# A nanobody against a response regulator

The binder covers a patch of helices and loops on a response regulator, where exposed methionine and proline side chains lie among charged residues.

Target sequence: MMKILIVEDNPVNLELFQDLIELEGYEVVSAFTGHEAIEKAKREMPDIILMDIQLPEMDGWETTKILKKTPETRAIPIIALTAHAMEGDREKALDLGCDSYISKPINTRTFISDIKKVLSSSPAFDED

Starting nanobody: QVQLVESGGGLVQVGGSLRLSCVVSGSTISDYDVGWYRQAPGKRREMVADIQPDGEADYAGSVKGRFTISRDNAKKTSYLQMNNVKPEDTGVYYCRLSGRRQYWGQGTQVTVSS

Predicted starting complex, target first:
């Protein structure tokens, strides 16, 4: 079962993201801060991290940089969540090693498929 | 189906040596970090060593200088050479393949006795 770490300080957004992901049958772990995210990523070793870039105290860019330098977590794919998906933000996310980004407010019709795209950027074929 | 199988565990005397192997089937390992983790009873699983695709290795402080991780991508295998073992090295050792997906082996028991 896939385990997804959601890093989001807004409880309404977190509830929405969690509900959508859990409907897909995935396990969710949540963190409200960058420090909590780093701790839980090391403890839970999730399959993917959804990182809200606009976090209190330690922003999501700094958190991402730390995760990508830590042996336990550096290989875990990270999707950046950002309120203003400008081209500079995309480039910054890629420079820090993020695999993709999603602009907020999310499109509930495409949110899961965007995540699945990262999890199987070359979809594994079930050879029947 | 990706599977990781550890082997080489067993009983080893304090100060002795042991070599663990992790063989991967169902995937190449070339694009993955390969890691070794251990868990003693009642404790959290902890990283012991990790080796990146380019061969760069990282070690827990408690094993640095004593353990060596390596990989053979052609054989889809990682090795953990454990030298000068100590009682605190006792535990179940797990292989991890980490990249776009995370895979774990079932573990192999290492017991260090005096």
């Amino acid at each position: 079962m896939m385990k997804i770490l959601i890093v989001e300080d807004n409880p309404v957004n977190l509830e929405l993201f969690q509900d959508l992901i859990e409907l897909e049958g995935y396990e969710v772990v949540s963190a409200f801060t960058g420090h909590e995210a780093i701790e839980k990523a090391k403890r839970e070793m999730p399959d993917i991290i959804l990182m809200d870039i606009q976090l209190p105290e330690m922003d999501g860019w700094e958190t991402t940089k730390i995760l990508k330098k830590t042996p336990e977590t550096r290989a875990i794919p990270i999707i950046a969540l950002t309120a203003h998906a400008m081209e500079g933000d995309r480039e910054k996310a890629l420079d820090l090693g993020c695999d993709s980004y999603i602009s907020k407010p999310i499109n509930t019709r495409t949110f899961i498929s965007d995540i699945k795209k990262v999890l199987s950027s070359s979809p594994a074929f079930d050879e029947d | 189906q990706v599977q990781l199988v550890e082997s080489g565990g067993g009983l080893v005397q304090v100060g002795g040596s042991l070599r663990l192997s992790c063989v991967v089937s169902g995937s190449t390992i070339s694009d993955y970090d390969v890691g070794w983790y251990r868990q003693a009873p009642g404790k959290r699983r902890e990283m012991v060593a990790d080796i990146q695709p380019d061969g760069e290795a990282d070690y827990a402080g408690s094993v640095k200088g004593r353990f060596t991780i390596s990989r053979d991508n052609a054989k889809k295998t990682s090795y953990l050479q454990m030298n000068n073992v100590k009682p605190e090295d006792t535990g179940v050792y797990y292989c991890r393949l980490s990249g776009r997906r995370q895979y774990w082996g079932q573990g192999t028991q290492v017991t260090v006795s005096s």

Numbering is sequential along each chain and follows no antibody scheme. All structures and binding effects here are model predictions, so experiments might show otherwise.

At the start, binder D33, D50 and D58 form salt bridges with target R74. Framework Y37 and W104 rest on target M45, framework M47 lies against target P71 and E72, and CDR3 reaches toward target M2 and D99. Every substitution is in the binder, and each variant is compared with the working design, the best so far.

## Across the three CDR loops

The variant carrying D58Y+R96K+S98R+G99F is predicted to bind far less well than the starting design. It has no reliable pose. Tyrosine cannot keep D58's salt bridge to target R74, and two small residues near target A75 become bulky, but no single substitution can be blamed.

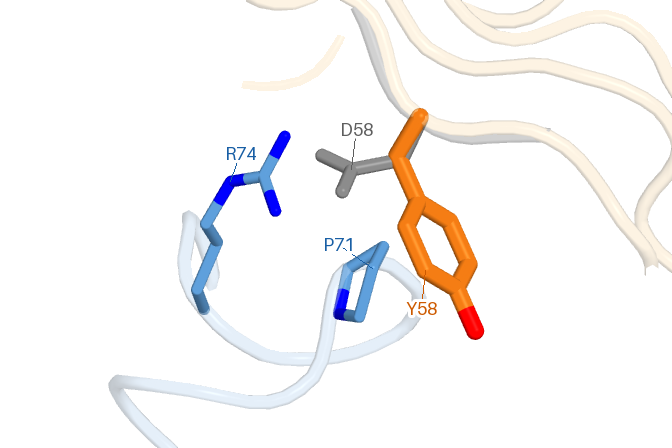
D58Y on the earlier pose beside target P71 and R74, with the old side chain gray, the new one orange and target residues blue. These views use one predicted model apiece and draw its polar contacts as dashes; some don't hold up in repeat predictions, and the text doesn't count them.

Here S98N sharply lowers predicted binding. The serine only grazes target A75, and with asparagine no dependable pose emerges. There may be too little room for a larger polar group.

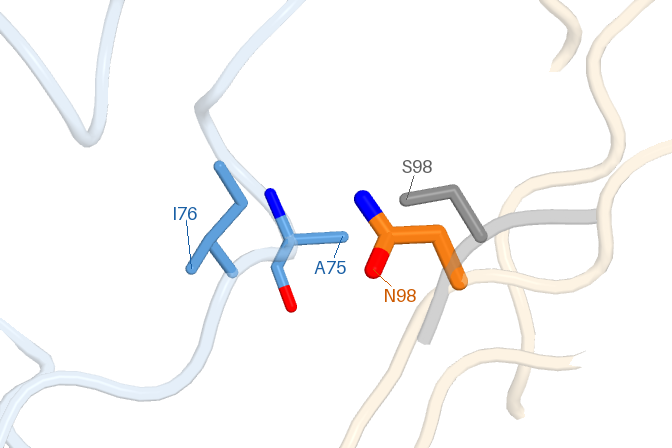
S98N beside target A75 and I76.

V34M in CDR1 disfavors modelled binding. The valine has no steady target contact, so contacts do not explain the loss or the uncertain pose. Methionine might disturb the nanobody's own packing.

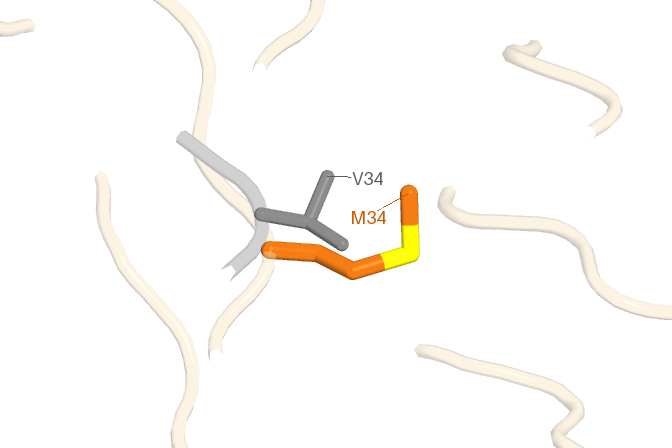
V34M, with no target residue close enough to draw.

With D33G+D50G+G99Q+R101Y, the binder is expected to fall far below the working design. Its placement is uncertain. The glycines remove two salt-bridge partners of target R74, a plausible cost that cannot be separated from the CDR3 changes.

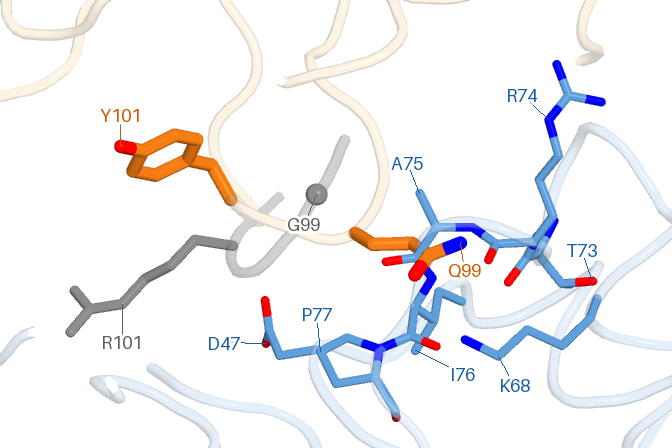
R101Y and G99Q on the earlier pose, with target residues including D47, R74, A75 and P77.

## CDR3 and the edge of CDR2

R101K greatly reduces predicted binding. The arginine lies against target M2, while the lysine variant has no convincing pose. Keeping the positive charge is evidently not enough.

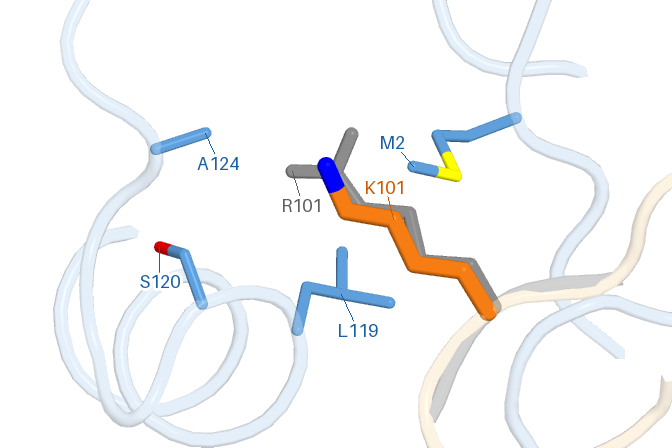
R101K on the earlier pose near target M2, L119, S120 and A124.

R96W in CDR3 strongly disfavors computed binding. R96 presses against target M45 and hydrogen-bonds to the backbone of target E72. A rigid indole probably cannot do both jobs, and the variant finds no reliable placement.

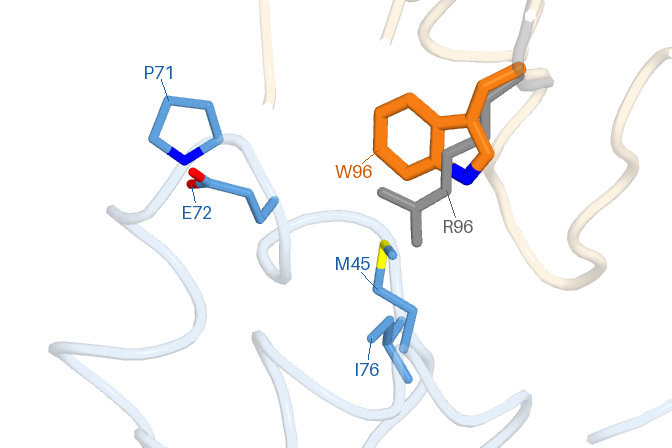
R96W on the earlier pose beside target M45, P71, E72 and I76.

The binder carrying D58I is predicted to underperform the working design by a wide margin. The aspartate touches target P71 and pairs with target R74. Isoleucine gives up the charge and adds a branched shape that may fit poorly, though the pose is too uncertain to tell.

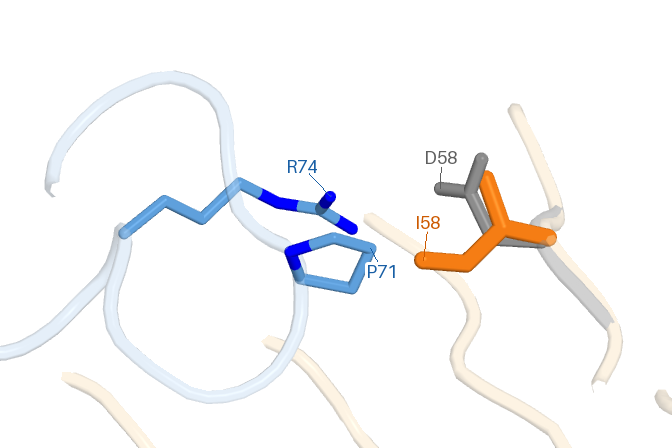
D58I on the earlier pose beside target P71 and R74.

Here S98A raises predicted binding. Alanine brushes target A75 just as serine did, while binder Q102 gains a hydrogen bond to the backbone of target M45. Given the asparagine result, a small nonpolar residue may help CDR3 settle. This variant becomes the working design.

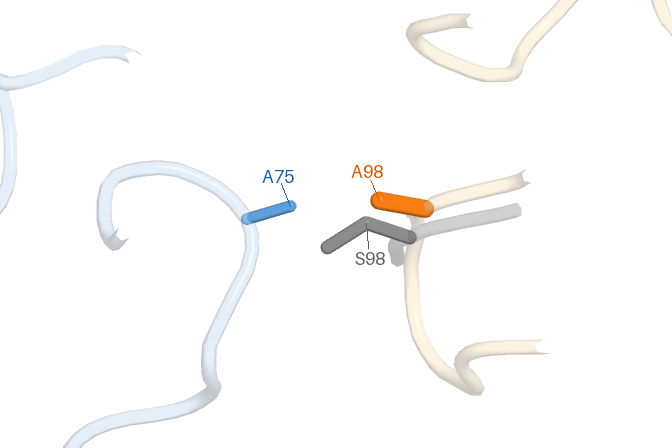
S98A beside target A75.

## Around target P71 and R74

Q52R in CDR2 has a roughly neutral influence on modelled binding. Both side chains lie against target R74, and arginine also brings a like charge close to it. Nearby binder aspartates may offset the repulsion. The working design keeps Q52.

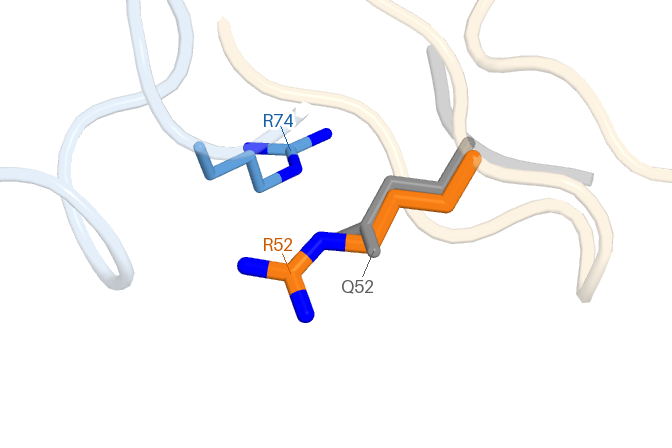
Q52R beside target R74.

The R96M variant is expected to bind far more weakly than the working design. The binder adopts a different pose, with the methionine against target R74 in place of arginine's contacts with target M45 and E72. Methionine is long and flexible but cannot donate the hydrogen bond to E72, suggesting that arginine's polar tip helps position the binder.

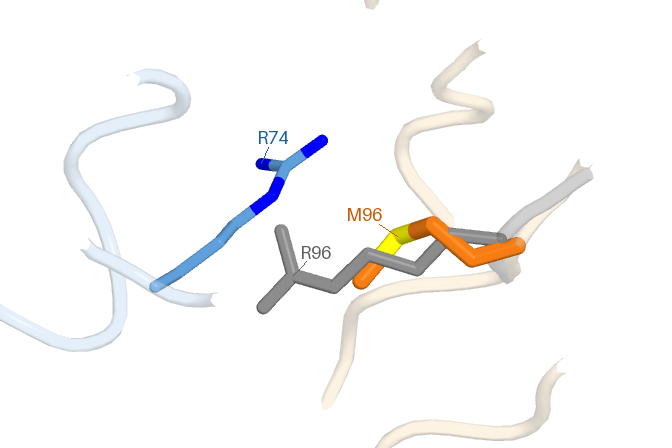
R96M beside target R74, with the old binder laid onto the new pose.

D50S keeps predicted binding about steady. The aspartate's salt bridge to target R74 and contact with target P71 give way to a serine hydrogen bond with R74. A neutral partner seems sufficient here, but the substitution is not carried forward.

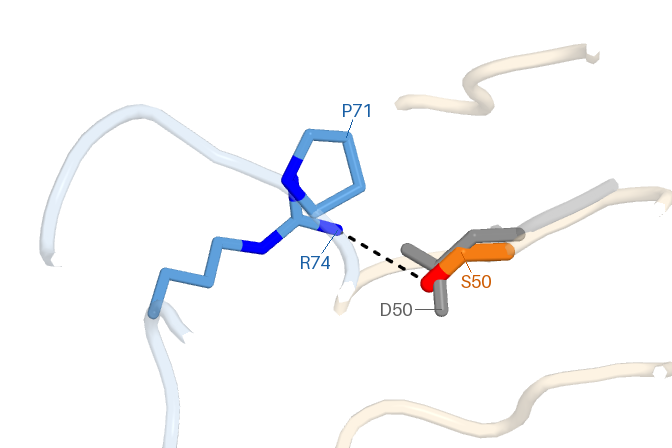
D50S beside target P71 and R74.

D58A in CDR2 disfavors computed binding. Alanine loses the salt bridge to target R74 and scarcely reaches target P71. Like isoleucine, it may suffer from replacing a carboxylate beside these two residues.

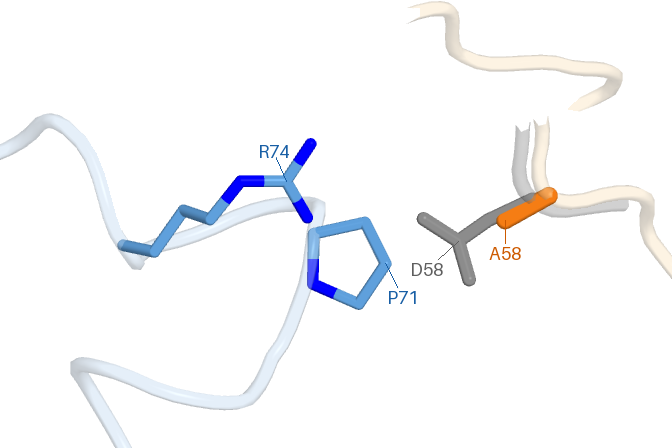
D58A beside target P71 and R74.

## The far end of CDR3

The variant carrying D50P+D58N+R100G+Q102N is predicted to trail the working design badly. No trustworthy pose remains. It removes two acidic partners of target R74 and binder R100's salt bridge to target D99, and shortens the side chain that bonds to target M45. The individual costs are unresolved.

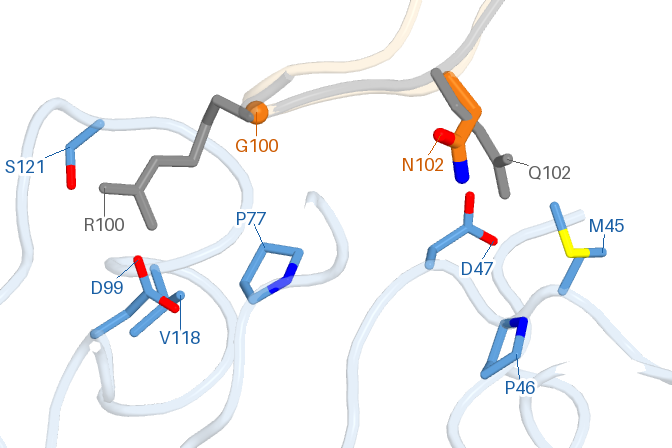
R100G and Q102N on the earlier pose, with target residues including M45, D47, P77 and D99.

Here R100V steeply lowers modelled binding. Valine touches target S122, but the salt bridge to target D99 is gone. A short hydrocarbon apparently cannot replace arginine's reach and charge.

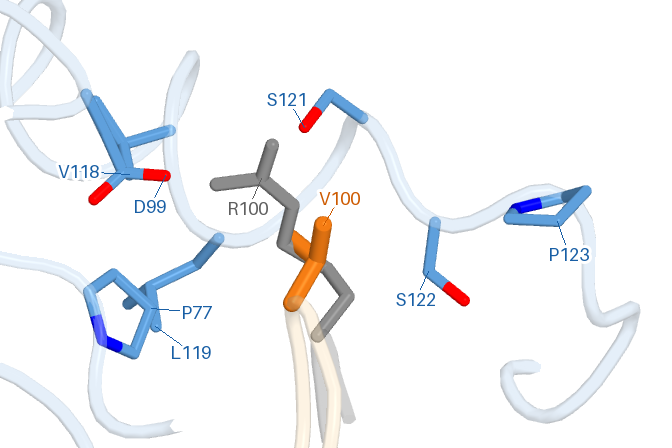
R100V with target residues including P77, D99, S121 and S122.

R101P in CDR3 favors predicted binding. In the working design, R101 hydrogen-bonds to the backbone of target L119, whereas proline only skims target M2, D47 and L119. Binder R100 gains contact with target P77, and binder D50 loses its contact with target P71. Proline may hold the loop in a useful shape, which flexible lysine would not. The working design now carries S98A+R101P.

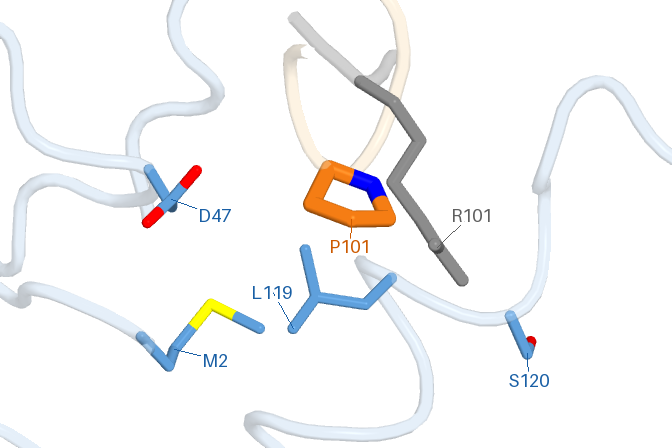
R101P near target M2, D47, L119 and S120.

## CDR2 and its neighbouring loops

With D50Q, the binder is expected to underperform the working design. Glutamine trades the salt bridge with target R74 for a hydrogen bond to the backbone of target P71, and binder Q102 gains a backbone hydrogen bond to target D47. Unlike serine, it keeps no bond to R74, which may explain the loss.

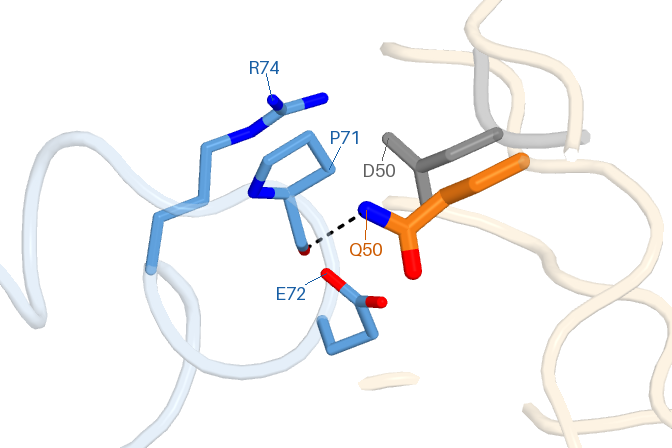
D50Q beside target P71, E72 and R74.

Here D50Q+Q52R+E56K+G99A raises predicted binding. Q50 both hydrogen-bonds to and rests on target P71, and R52 lies against target R74 despite their like charges. Binder K56 and A99, like the residues they replace, make no steady target contact. Binder P101 now leans on target D47, and the backbone of binder Q102 bonds to the same residue.

Both D50 and D58 lose their salt bridges to target R74, so closer packing elsewhere may compensate. D50Q alone was unfavorable and Q52R was neutral in an earlier background, so the gain can only be assigned to the combination. All four substitutions enter the working design.

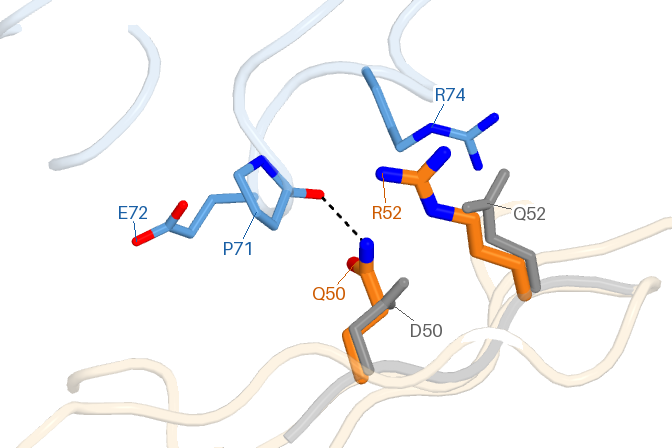
D50Q and Q52R beside target P71, E72 and R74.

S27G+D33F+D58N+A99Q in the three CDRs strongly disfavors computed binding. The variant has no dependable pose. Before the change, S27 grazes target A124, D58 touches target P71 and D33 supplies the remaining salt bridge to target R74. Losing that bridge is a plausible cause, but it is not tested alone.

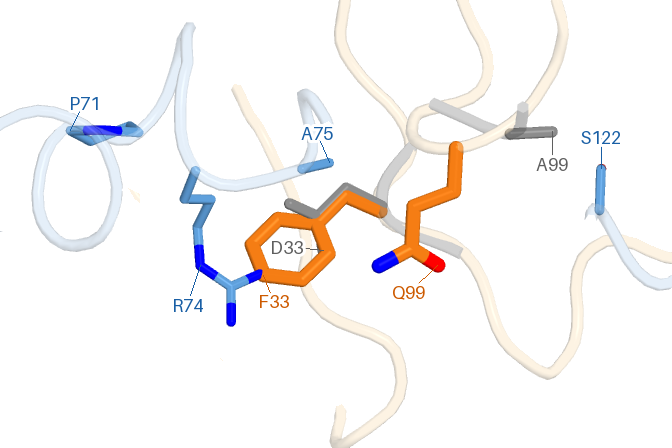
D33F and A99Q on the earlier pose near target P71, R74, A75 and S122.

## The whole interface

The best design carries D50Q+Q52R+E56K+S98A+G99A+R101P. It is predicted to bind far better than the start, and its interface is modelled with confidence.

Final nanobody: QVQLVESGGGLVQVGGSLRLSCVVSGSTISDYDVGWYRQAPGKRREMVAQIRPDGKADYAGSVKGRFTISRDNAKKTSYLQMNNVKPEDTGVYYCRLAARPQYWGQGTQVTVSS

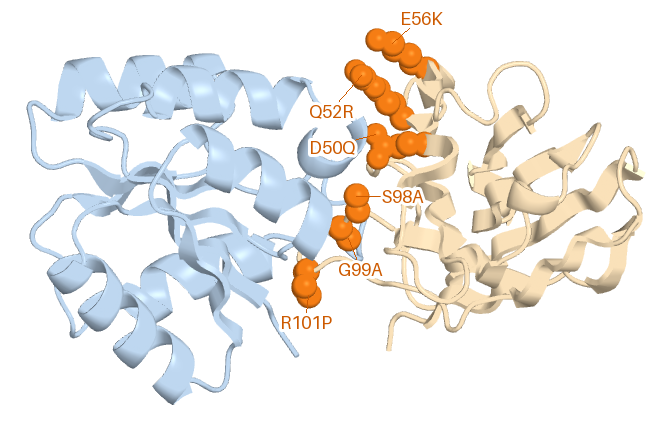
The final complex, with the target pale blue, the binder pale orange and side chains that differ from the start as orange spheres.

The predictions favor two CDR3 arginines. Binder R96 spans target M45 and the backbone of E72, while binder R100 pairs with target D99 and also contacts P77, L119, S121 and S122. Hydrophobic replacements at either position are very costly. The loop does best with a small alanine at binder position 98, where asparagine should be avoided, and proline at 101, where lysine should be avoided. Binder Q102 adds hydrogen bonds to target M45 and D47.

Around target P71 and R74, the predictions favor keeping binder D58 over alanine or isoleucine. Binder D33 retains its salt bridge to R74, although it is never changed alone. Binder position 50 accepts a small hydrogen-bonding residue, and glutamine is favored there only alongside its companion substitutions, so more salt bridges are not necessarily better.

Binder Y37, M47 and W104, all untested, provide hydrophobic cover for target M45 and P71 in both the starting and final designs. Behind the interface, the predictions favor valine over methionine at binder position 34.